Antibody Fv mutations against the ribonuclease P protein component of Candidatus Amesbacteria

An arginine on an exposed strand gives this binding site its character: it is positively charged, it has lysines for neighbors, and an antibody must answer it with acid, with packing, or with both. The target is the protein component of ribonuclease P, the enzyme that trims precursor tRNA, from Candidatus Amesbacteria. The binder is an antibody Fv, a VH and VL pair. All structures and binding outcomes described here come from computation and are not experimental results.

Target sequence: MLPRPRRLSRKDFLAAKSHGKSTRTPHFSLLTCSNNLSFSRFSIITSTKLHKSAVVRNRLRRQIYDQLSTISHQPSADIIIIPHHSMLNLPRAEIGPLLNQALSKITPGIS
Starting design: VH: QVQLQQSGDDLVKPGASVKLSCKASGYTFTSYLMDWIKQRPGQGLEWIGRIYPKTGSAYYNEIFKGKATLTVDISSSTAYIQLSSLSSEDSAVYFCARDFPGLSGLDYWGQGTSVTVSS VL: DIQMTQSPASLSASVGETVTITCRTSGDLVLEAAWYQQKQGKSPQLLVYNTKNLADGVPSRFSGSGSVTQYTLKISSLQPEDFGNYYCQHVYYEDLTFGGGTKVEIK

The two are predicted to dock like this:
């Protein structure tokens, strides 16, 4: 489970939501903003558009946070993860590698 | 070299179903998503949905749920859209378009298939 | 629901003029935009992706810009082949949404 200091505050979430650069993958999108930290902070947007059951949405959020806690190389960025519908059906073993692949492509302070 | 070749135009009766095809060539079919777009005569573009050929997973614009069904045949590199319970509102040109996940846009489009629902 | 307004709906301009087409959204999410040109009876053709990147073969007189809720396509020094319809498109969550279109007439 990703520890709370590695999660976005409401202020930083609103900034990343409004001004982040978006990147799409088949199973999720990322919004990224550079930060002045030596590590990444994360948040996850889910809504009834993804799934009407809050239990289902919260299970996915926990799975994503668990996988993020195991990824050793992370960019210095504030990152919002927006799961796509297809992510609900992914095996847990595929979530981590897909997140790691997407995160490795983020270079926020390097053009 | 990337080419999306769509099936020929159709004239169909109200209440019937039609299945349109989009054959892809010049790229690895399972490496990209395929989107479908509707354009009524003299009107703008409406996104219907997309399918990921690698998994067969489709995702729809809410207004097309129950109207459109997206499928693929990987062995022939062909995507399909089936339109059900046809009415005059379904008379349109239907495009397939290639969707690369790293881009915000659809980089290659088929020529379109015109569906006409007869009165 | 996300609302998306493309303006103007139509415009007329002379060859050599610069025109601007704008796409506004009601969403508070930062969305990458794409722009398309469609000639009568033809398929749309991608002009700009990821808000500002020109697709292959697109002349440098086209440029895209914007962020947050407003995105812009600029056509500098209009040429006769630039007349046609233009559409913006953005991504909201995983949905694609097209603008209503802009008809550009030369003369």
């Amino acid at each position: 489970m990703l520890p709370r200091p590695r999660r976005l505050s409401r202020k930083d979430f609103l900034a990343a939501k409004s001004h982040g650069k978006s990147t799409r993958t088949p199973h999720f999108s990322l919004l990224t903003c550079s930060n002045n930290l030596s590590f990444s902070r994360f948040s996850i947007i889910t809504s009834t558009k993804l799934h009407k059951s809050a239990v289902v949405r919260n299970r996915l959020r926990r799975q994503i946070y668990d996988q993020l806690s195991t990824i050793s190389h992370q960019p210095s960025a504030d990152i919002i993860i927006i799961p796509h519908h297809s992510m609900l059906n992914l095996p847990r073993a595929e979530i981590g590698p897909l997140l790691n692949q997407a995160l490795s492509k983020i270079t926020p302070g390097i053009s | 070299q990337v080419q999306l070749q769509q099936s020929g135009d159709d004239l169909v009766k109200p209440g019937a179903s039609v299945k349109l095809s989009c054959k892809a060539s010049g790229y690895t079919f399972t490496s990209y998503l395929m989107d479908w777009i509707k354009q009524r005569p003299g009107q703008g573009l409406e996104w219907i949905g997309r399918i990921y050929p690698k998994t067969g997973s489709a995702y729809y614009n809410e207004i097309f749920k129950g109207k459109a069904t997206l499928t693929v045949d990987i062995s022939s590199s062909t995507a399909y859209i089936q339109l059900s319970s046809l009415s005059s509102e379904d008379s349109a040109v239907y495009f397939c378009a290639r969707d690369f996940p790293g881009l915000s846009g659809l980089d290659y489009w088929g020529q379109g298939t015109s569906v006409t629902v007869s009165s | 629901d996300i609302q998306m307004t493309q303006s103007p709906a139509s415009l007329s301009a002379s060859v050599g003029e610069t025109v601007t087409i704008t796409c506004r959204t009601s969403g508070d999410l930062v969305l990458e935009a794409a722009w398309y040109q469609q000639k009568q009876g033809k398929s749309p053709q991608l002009l700009v992706y990821n808000t500002k990147n020109l697709a292959d073969g697109v002349p440098s007189r086209f440029s895209g810009s914007g962020s947050v809720t407003q995105y812009t396509l600029k056509i500098s020094s209009l040429q006769p082949e630039d007349f046609g319809n233009y559409y913006c498109q953005h991504v909201y969550y995983e949905d694609l949404t097209f603008g209503g279109g802009t008809k550009v007439e030369i003369k």

Numbering runs sequentially along each chain. Binder residues carry the prefix H: or L:, and target residues carry none. The arginine is Arg24. In the starting design, H:Asp99 forms a salt bridge with it, the backbone of H:Leu103 hydrogen-bonds to it, and H:Arg50 sits close by with the same charge. H:Pro101 packs against Thr25 and Pro26. On the light chain, L:Asp28 pairs with Lys17 and L:Asp95 with Lys49, while L:Tyr93 covers Ile45, Lys49 and Ile82. L:Glu94 packs on His84 and hydrogen-bonds to the backbone of His85. This design is the first baseline.

The first mutant combines H:Tyr52→Phe, H:Phe100→Asp, L:Tyr93→Asp and L:Asp95→Gly. H:Tyr52, in CDR-H2, packs on Pro26 and His27; H:Phe100, in CDR-H3, only grazes Arg24; L:Tyr93 and L:Asp95, in CDR-L3, hold the Ile45/Ile82 patch and Lys49. Predicted binding is far weaker, and the baseline stands. The model gives no trustworthy placement for the new side chains. Loss of the ring at L:93 and the acid at L:95 may contribute, but the four mutations cannot be separated.

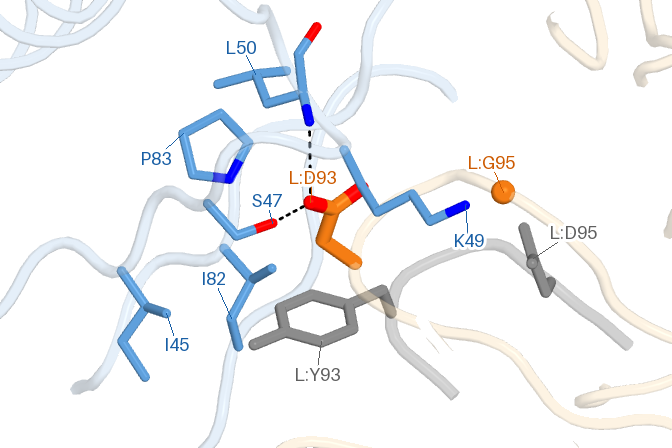
Close-up of L:Tyr93→Asp and L:Asp95→Gly near Ile45, Lys49 and Ile82 of the target, with the old side chains in gray, the new ones in orange and target residues in blue. In every panel, a dashed line is a polar contact in that particular model; some don't hold up in repeat predictions, and the text doesn't count them.

The second mutant carries one mutation, H:Pro101→Asp, in CDR-H3, where the proline packs on Thr25 and Pro26. It is predicted to impair binding severely, so the baseline is unchanged. The modelled complex no longer has a dependable arrangement from which to read contacts. A likely reason is that a charged side chain is a poor substitute for a nonpolar one against Pro26.

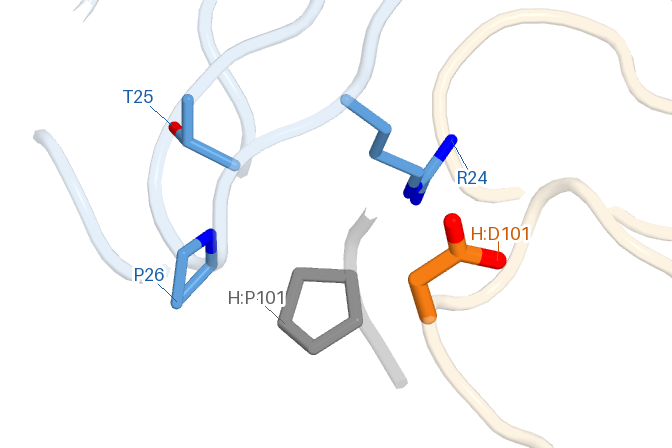
Close-up of H:Pro101→Asp beside Arg24, Thr25 and Pro26 of the target.

Next comes L:Glu94→Asn, again alone. The glutamate lies in CDR-L3, packing on His84 while its side chain hydrogen-bonds to the backbone of His85. The mutant comes out far behind in the prediction, and the baseline is kept. No reliable position emerges for the asparagine. It is both shorter and uncharged, and either difference could matter.

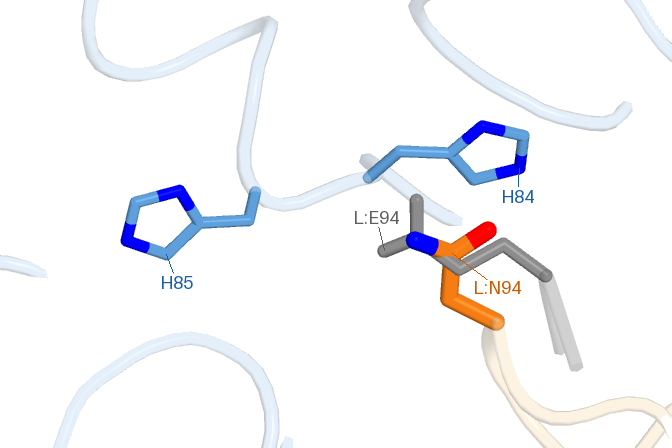
Close-up of L:Glu94→Asn beside His84 and His85 of the target.

Another mutant joins H:Tyr59→Phe, H:Pro101→Leu, L:Leu29→Phe and L:Val30→Pro. H:Tyr59 packs on His85, H:Pro101 on Thr25 and Pro26, and L:Leu29, in CDR-L1, on Lys17 and Leu31; L:Val30 has no lasting contact with the target. The combination is predicted to bind much more weakly, and the baseline does not move. Its contacts cannot be read with confidence. The larger ring at L:29 may crowd its surroundings, but nothing here isolates that effect from the other three.

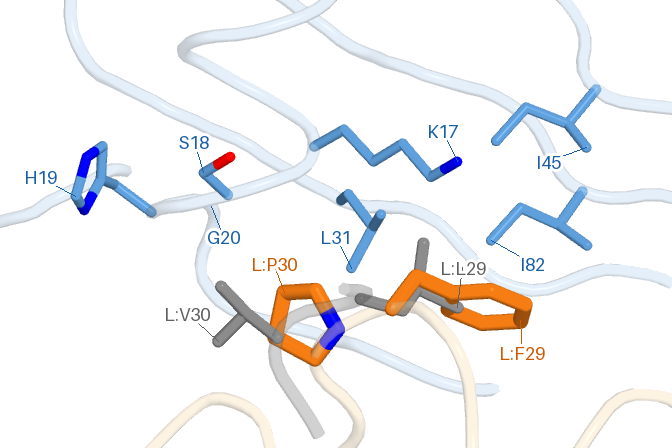
Close-up of L:Leu29→Phe and L:Val30→Pro near Lys17, Ser18 and Leu31 of the target.

L:Glu94→Asp returns to the residue that packs on His84 and hydrogen-bonds to the backbone of His85. This mutation keeps the charge and shortens the side chain. Predicted binding is weaker, a plain loss, and the baseline remains. The aspartate's position is left uncertain. The result suggests that negative charge alone is insufficient and that the glutamate's length matters.

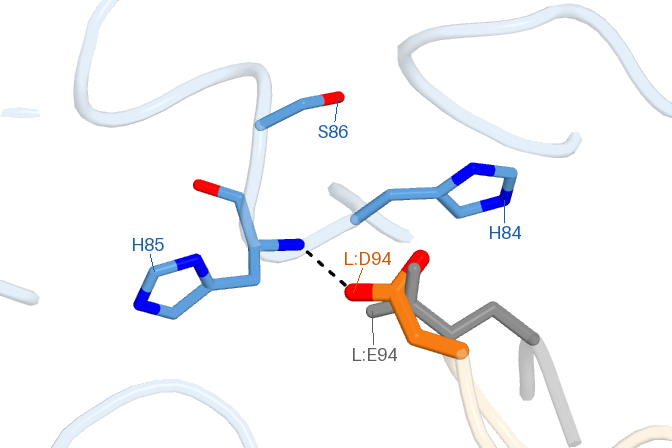
Close-up of L:Glu94→Asp beside His84, His85 and Ser86 of the target.

The following mutant changes H:Leu103→Phe, L:Val91→Leu, L:Tyr93→Val and L:Asp95→Leu. The backbone of H:Leu103 hydrogen-bonds to Arg24, L:Val91 packs on Arg24, L:Tyr93 covers Ile45, Lys49 and Ile82, and L:Asp95 is the salt-bridge partner of Lys49. Binding is predicted to be far poorer, leaving the baseline in place. The new side chains have no well-defined placement. Giving Lys49 a nonpolar neighbor instead of an acid is one plausible cost among several.

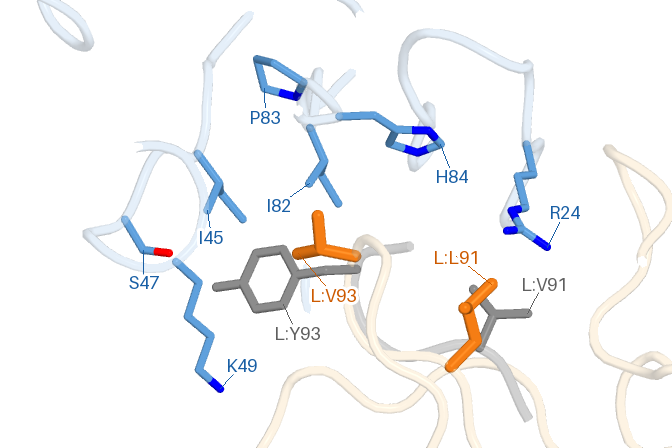
Close-up of L:Val91→Leu and L:Tyr93→Val near Arg24, Ile45 and Ile82 of the target.

L:Asp95→Asn tests the Lys49 salt bridge by itself, exchanging the acid for a neutral side chain of similar size. The mutant falls far behind the baseline in predicted binding, so the aspartate stays. The prediction gives no firm pose for the asparagine. Because size hardly changes, the missing negative charge opposite Lys49 is the likely reason.

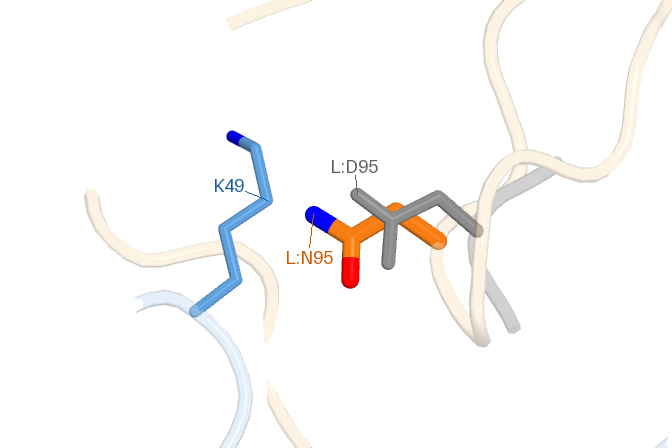
Close-up of L:Asp95→Asn beside Lys49 of the target.

In L:Glu94→Ala, the side chain that reaches His84 and the His85 backbone is cut back to a methyl group. The computed outcome is a large loss of binding, and the baseline holds. No settled contacts replace the old ones. Alanine has neither the length nor the polar group for the glutamate's hydrogen bond, which probably explains much of the loss.

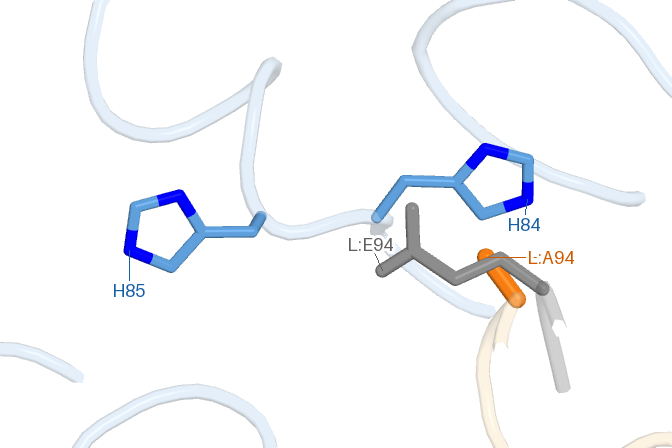
Close-up of L:Glu94→Ala beside His84 and His85 of the target.

H:Arg50→Tyr removes the CDR-H2 arginine that lies close to Arg24 with like charge. On charge alone, this could be expected to bring relief. Instead, the mutant is predicted to bind more weakly, and the baseline is retained. The tyrosine's placement is unclear, and the contacts do not explain why the arginine is preferred.

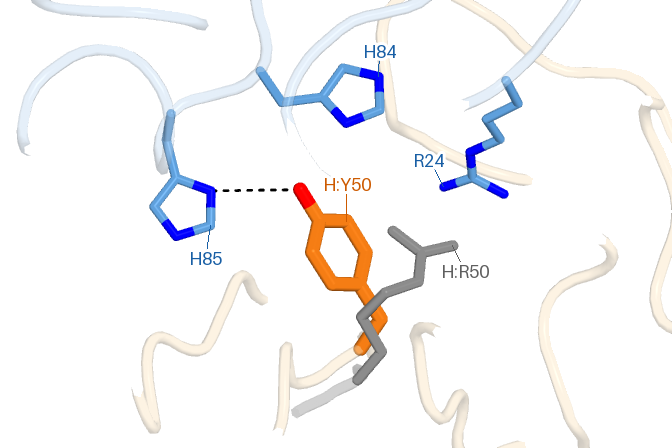
Close-up of H:Arg50→Tyr near Arg24, His84 and His85 of the target.

L:Glu94→Leu puts a nonpolar side chain where the glutamate packs on His84 and hydrogen-bonds to the His85 backbone. Predicted binding drops sharply, and the baseline is still the starting design. The leucine has no credible modelled pose. It offers bulk but cannot make the side-chain hydrogen bond, a likely weakness here.

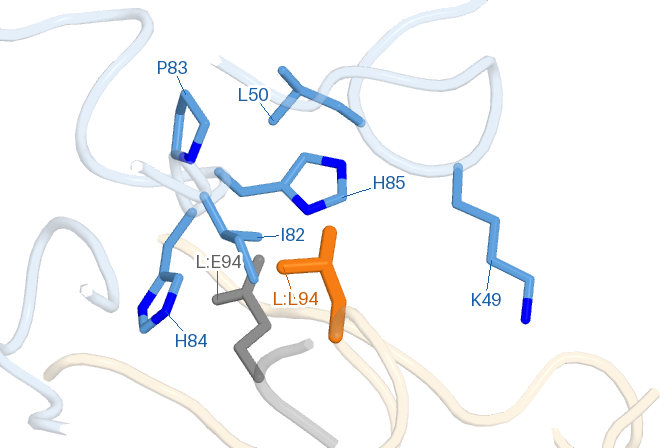
Close-up of L:Glu94→Leu near Lys49, His84 and His85 of the target.

H:Gly102→Pro and L:Tyr93→Phe are made together. The glycine, in CDR-H3, only skims Arg24, while the tyrosine packs on Ile45, Lys49 and Ile82. The pair is predicted to improve binding and becomes the new baseline. H:Pro102 still just brushes Arg24, but neighboring H:Pro101 now packs on it too. L:Phe93 rests on Ile45, Ser47 and Ile82, and L:Glu32 exchanges its packing on Ser22 for a hydrogen bond. A ring without a hydroxyl may suit the isoleucines better, though the gain cannot be assigned to either mutation.

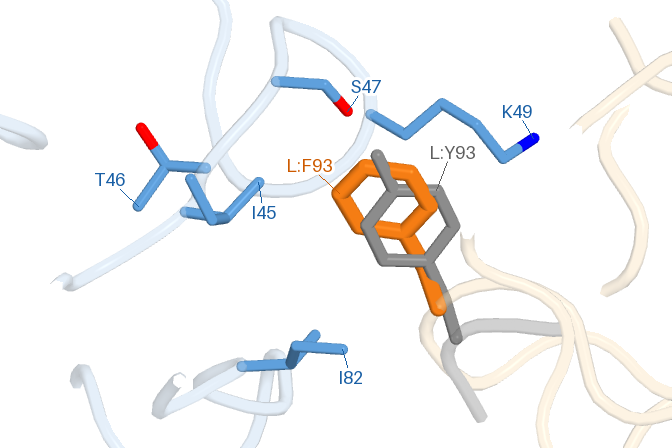
Close-up of L:Tyr93→Phe beside Ile45, Ser47 and Ile82 of the target.

From this baseline, a mutant takes H:Leu33→Ile, H:Arg50→Thr, H:Tyr59→Ile and L:Phe93→Tyr. H:Leu33 lightly touches Arg24 and Pro26, H:Arg50 lies near Arg24, H:Tyr59 packs on His85, and L:Phe93 covers Ile45, Ser47 and Ile82. The mutant comes out far behind in the prediction, and the baseline is not replaced. None of the four new side chains is placed reliably. Losing the ring at H:59 could weaken packing on His85, but the mutations remain entangled.

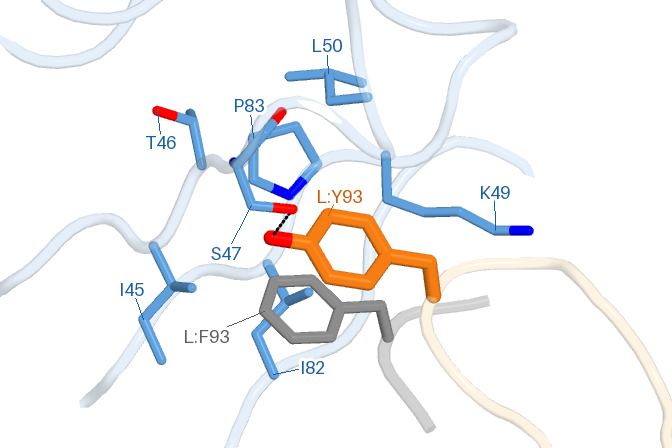
Close-up of L:Phe93→Tyr near Ile45, Ser47 and Ile82 of the target.

H:Phe100→Asn, in CDR-H3, is a single mutation at a residue that hardly touches Arg24. It is predicted to bind more tightly, and the baseline moves to this mutant. The asparagine makes equally slight contact, and some light-chain contacts with Ser22 and Ser47 disappear, so the contacts do not account for the gain. Perhaps a polar side chain is simply more at ease than a large ring with little to pack against.

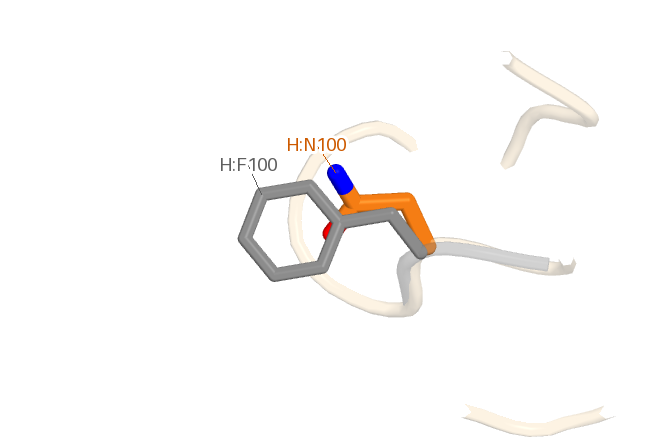
Close-up of H:Phe100→Asn, where no target residue is close enough to be drawn.

The next mutant reverses two earlier changes, H:Asn100→Phe and L:Phe93→Tyr. The asparagine grazes Arg24; the phenylalanine packs on Ile45 and Ile82. Predicted binding is weaker, and the baseline keeps both residues. H:Phe100 has no steady contact, and L:Tyr93 packs on Ile45 and Lys49. L:Leu29 gains Ile82 and L:Tyr92 gains Lys49, but H:Leu33 loses Pro26. The added hydroxyl may fit the isoleucine patch less well, although the two reversals are not separated.

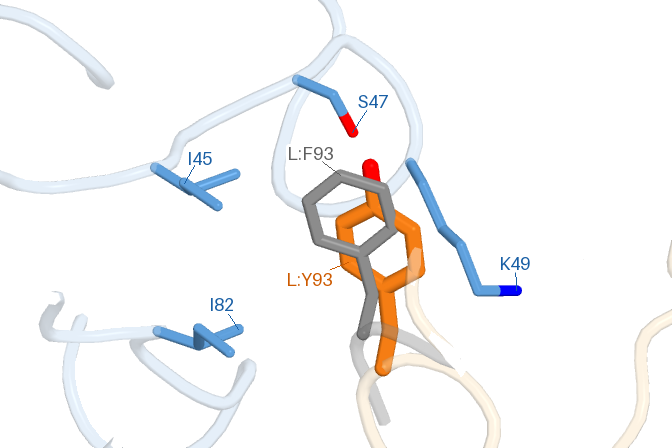
Close-up of L:Phe93→Tyr beside Ile45, Lys49 and Ile82 of the target.

Four mutations follow: H:Ser31→Asp, H:Gly105→Ala, L:Val30→Ala and L:Val91→Phe. H:Ser31 has no steady contact, H:Gly105 skims Arg24, L:Val30 lightly meets Lys17, and L:Val91 packs on Arg24. Together they are predicted to strengthen binding, and this mutant is the baseline from here. L:Ala30 packs on Ser18 and forms a backbone-to-backbone hydrogen bond with Lys17. L:Phe91 stays on Arg24, and L:Leu31 gains Ile82; the heavy-chain contacts barely change. The smaller side chain at L:30 may allow a closer approach, but the credit is shared.

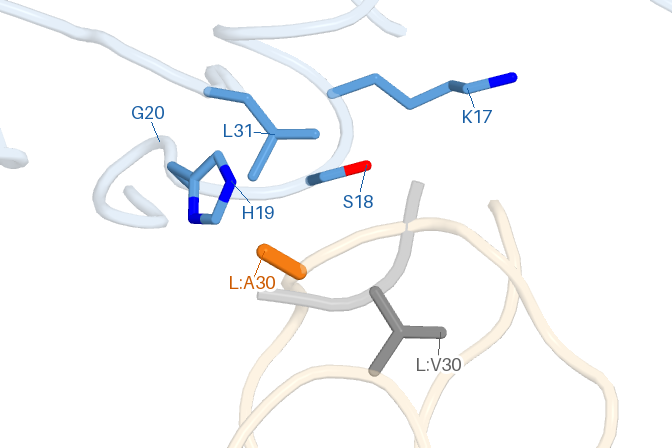
Close-up of L:Val30→Ala beside Lys17, Ser18 and Leu31 of the target.

Against that baseline stands a mutant with H:Pro101→Thr, H:Ala105→Ser, L:Phe93→Leu and L:Glu94→Leu. H:Pro101 packs on Arg24, Thr25 and Pro26; H:Ala105 grazes Arg24; L:Phe93 covers Ile45, Ser47 and Ile82; L:Glu94 packs on both histidines and hydrogen-bonds to the His85 backbone. The mutant is predicted to bind far more weakly, and the baseline survives. H:Thr101 loses Pro26, L:Leu93 keeps only Ile82, and L:Leu94 packs on Leu50, His84 and His85 without the hydrogen bond. That missing bond is a likely part of the loss, shared with the other changes.

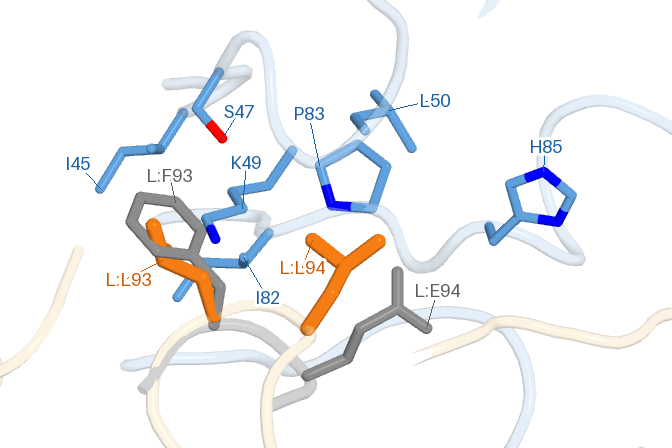
Close-up of L:Phe93→Leu and L:Glu94→Leu near Ile45, Ile82 and His85 of the target.

The best design overall is therefore the mutant that introduced H:Asp31, H:Ala105, L:Ala30 and L:Phe91, on top of H:Asn100, H:Pro102 and L:Phe93. It is predicted to bind far better than the starting design, with a confidently modelled interface.

Final design: VH: QVQLQQSGDDLVKPGASVKLSCKASGYTFTDYLMDWIKQRPGQGLEWIGRIYPKTGSAYYNEIFKGKATLTVDISSSTAYIQLSSLSSEDSAVYFCARDNPPLSALDYWGQGTSVTVSS VL: DIQMTQSPASLSASVGETVTITCRTSGDLALEAAWYQQKQGKSPQLLVYNTKNLADGVPSRFSGSGSVTQYTLKISSLQPEDFGNYYCQHFYFEDLTFGGGTKVEIK

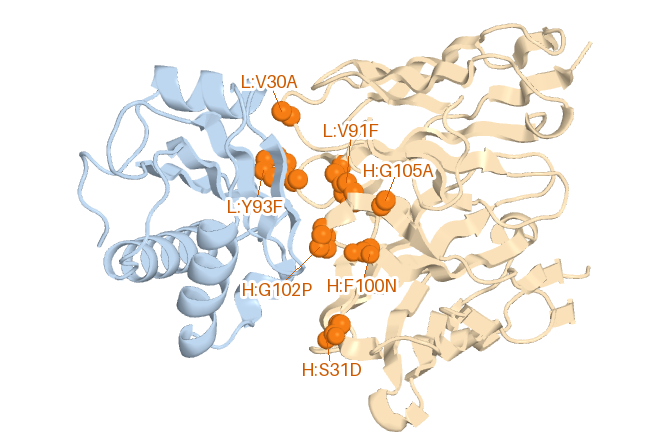
The whole final complex, with the target in pale blue, the binder in pale orange and the side chains that differ from the start as orange spheres.

What this target wants, as far as the predictions go, is acid opposite its basic residues and compact nonpolar packing between them. The clearest case is L:94, where glutamate is favored over asparagine, aspartate, alanine and leucine, each tried alone: the position appears to need both reach and a side-chain hydrogen bond to the His85 backbone. At L:95 the predictions favor aspartate facing Lys49, and even neutral asparagine is costly. H:Asp99 and L:Asp28, which pair with Arg24 and Lys17, were never varied, so keeping them is prudent but untested. At H:101, proline suits the Arg24–Pro26 stretch; aspartate alone is strongly disfavored, while leucine and threonine appear only in losing combinations. At L:93, a phenylalanine ring over Ile45 and Ile82 looks preferable to tyrosine, though that comparison always came with other mutations. Phenylalanine at L:91 and alanine at L:30 are promising on the same shared evidence. Asparagine is favored over phenylalanine at H:100, for reasons the contacts leave open. H:Arg50 is better left in place than changed to tyrosine, despite its like charge near Arg24. The predictions advise against shortening or neutralizing the acids at L:94 and L:95, and against placing a charge at H:101.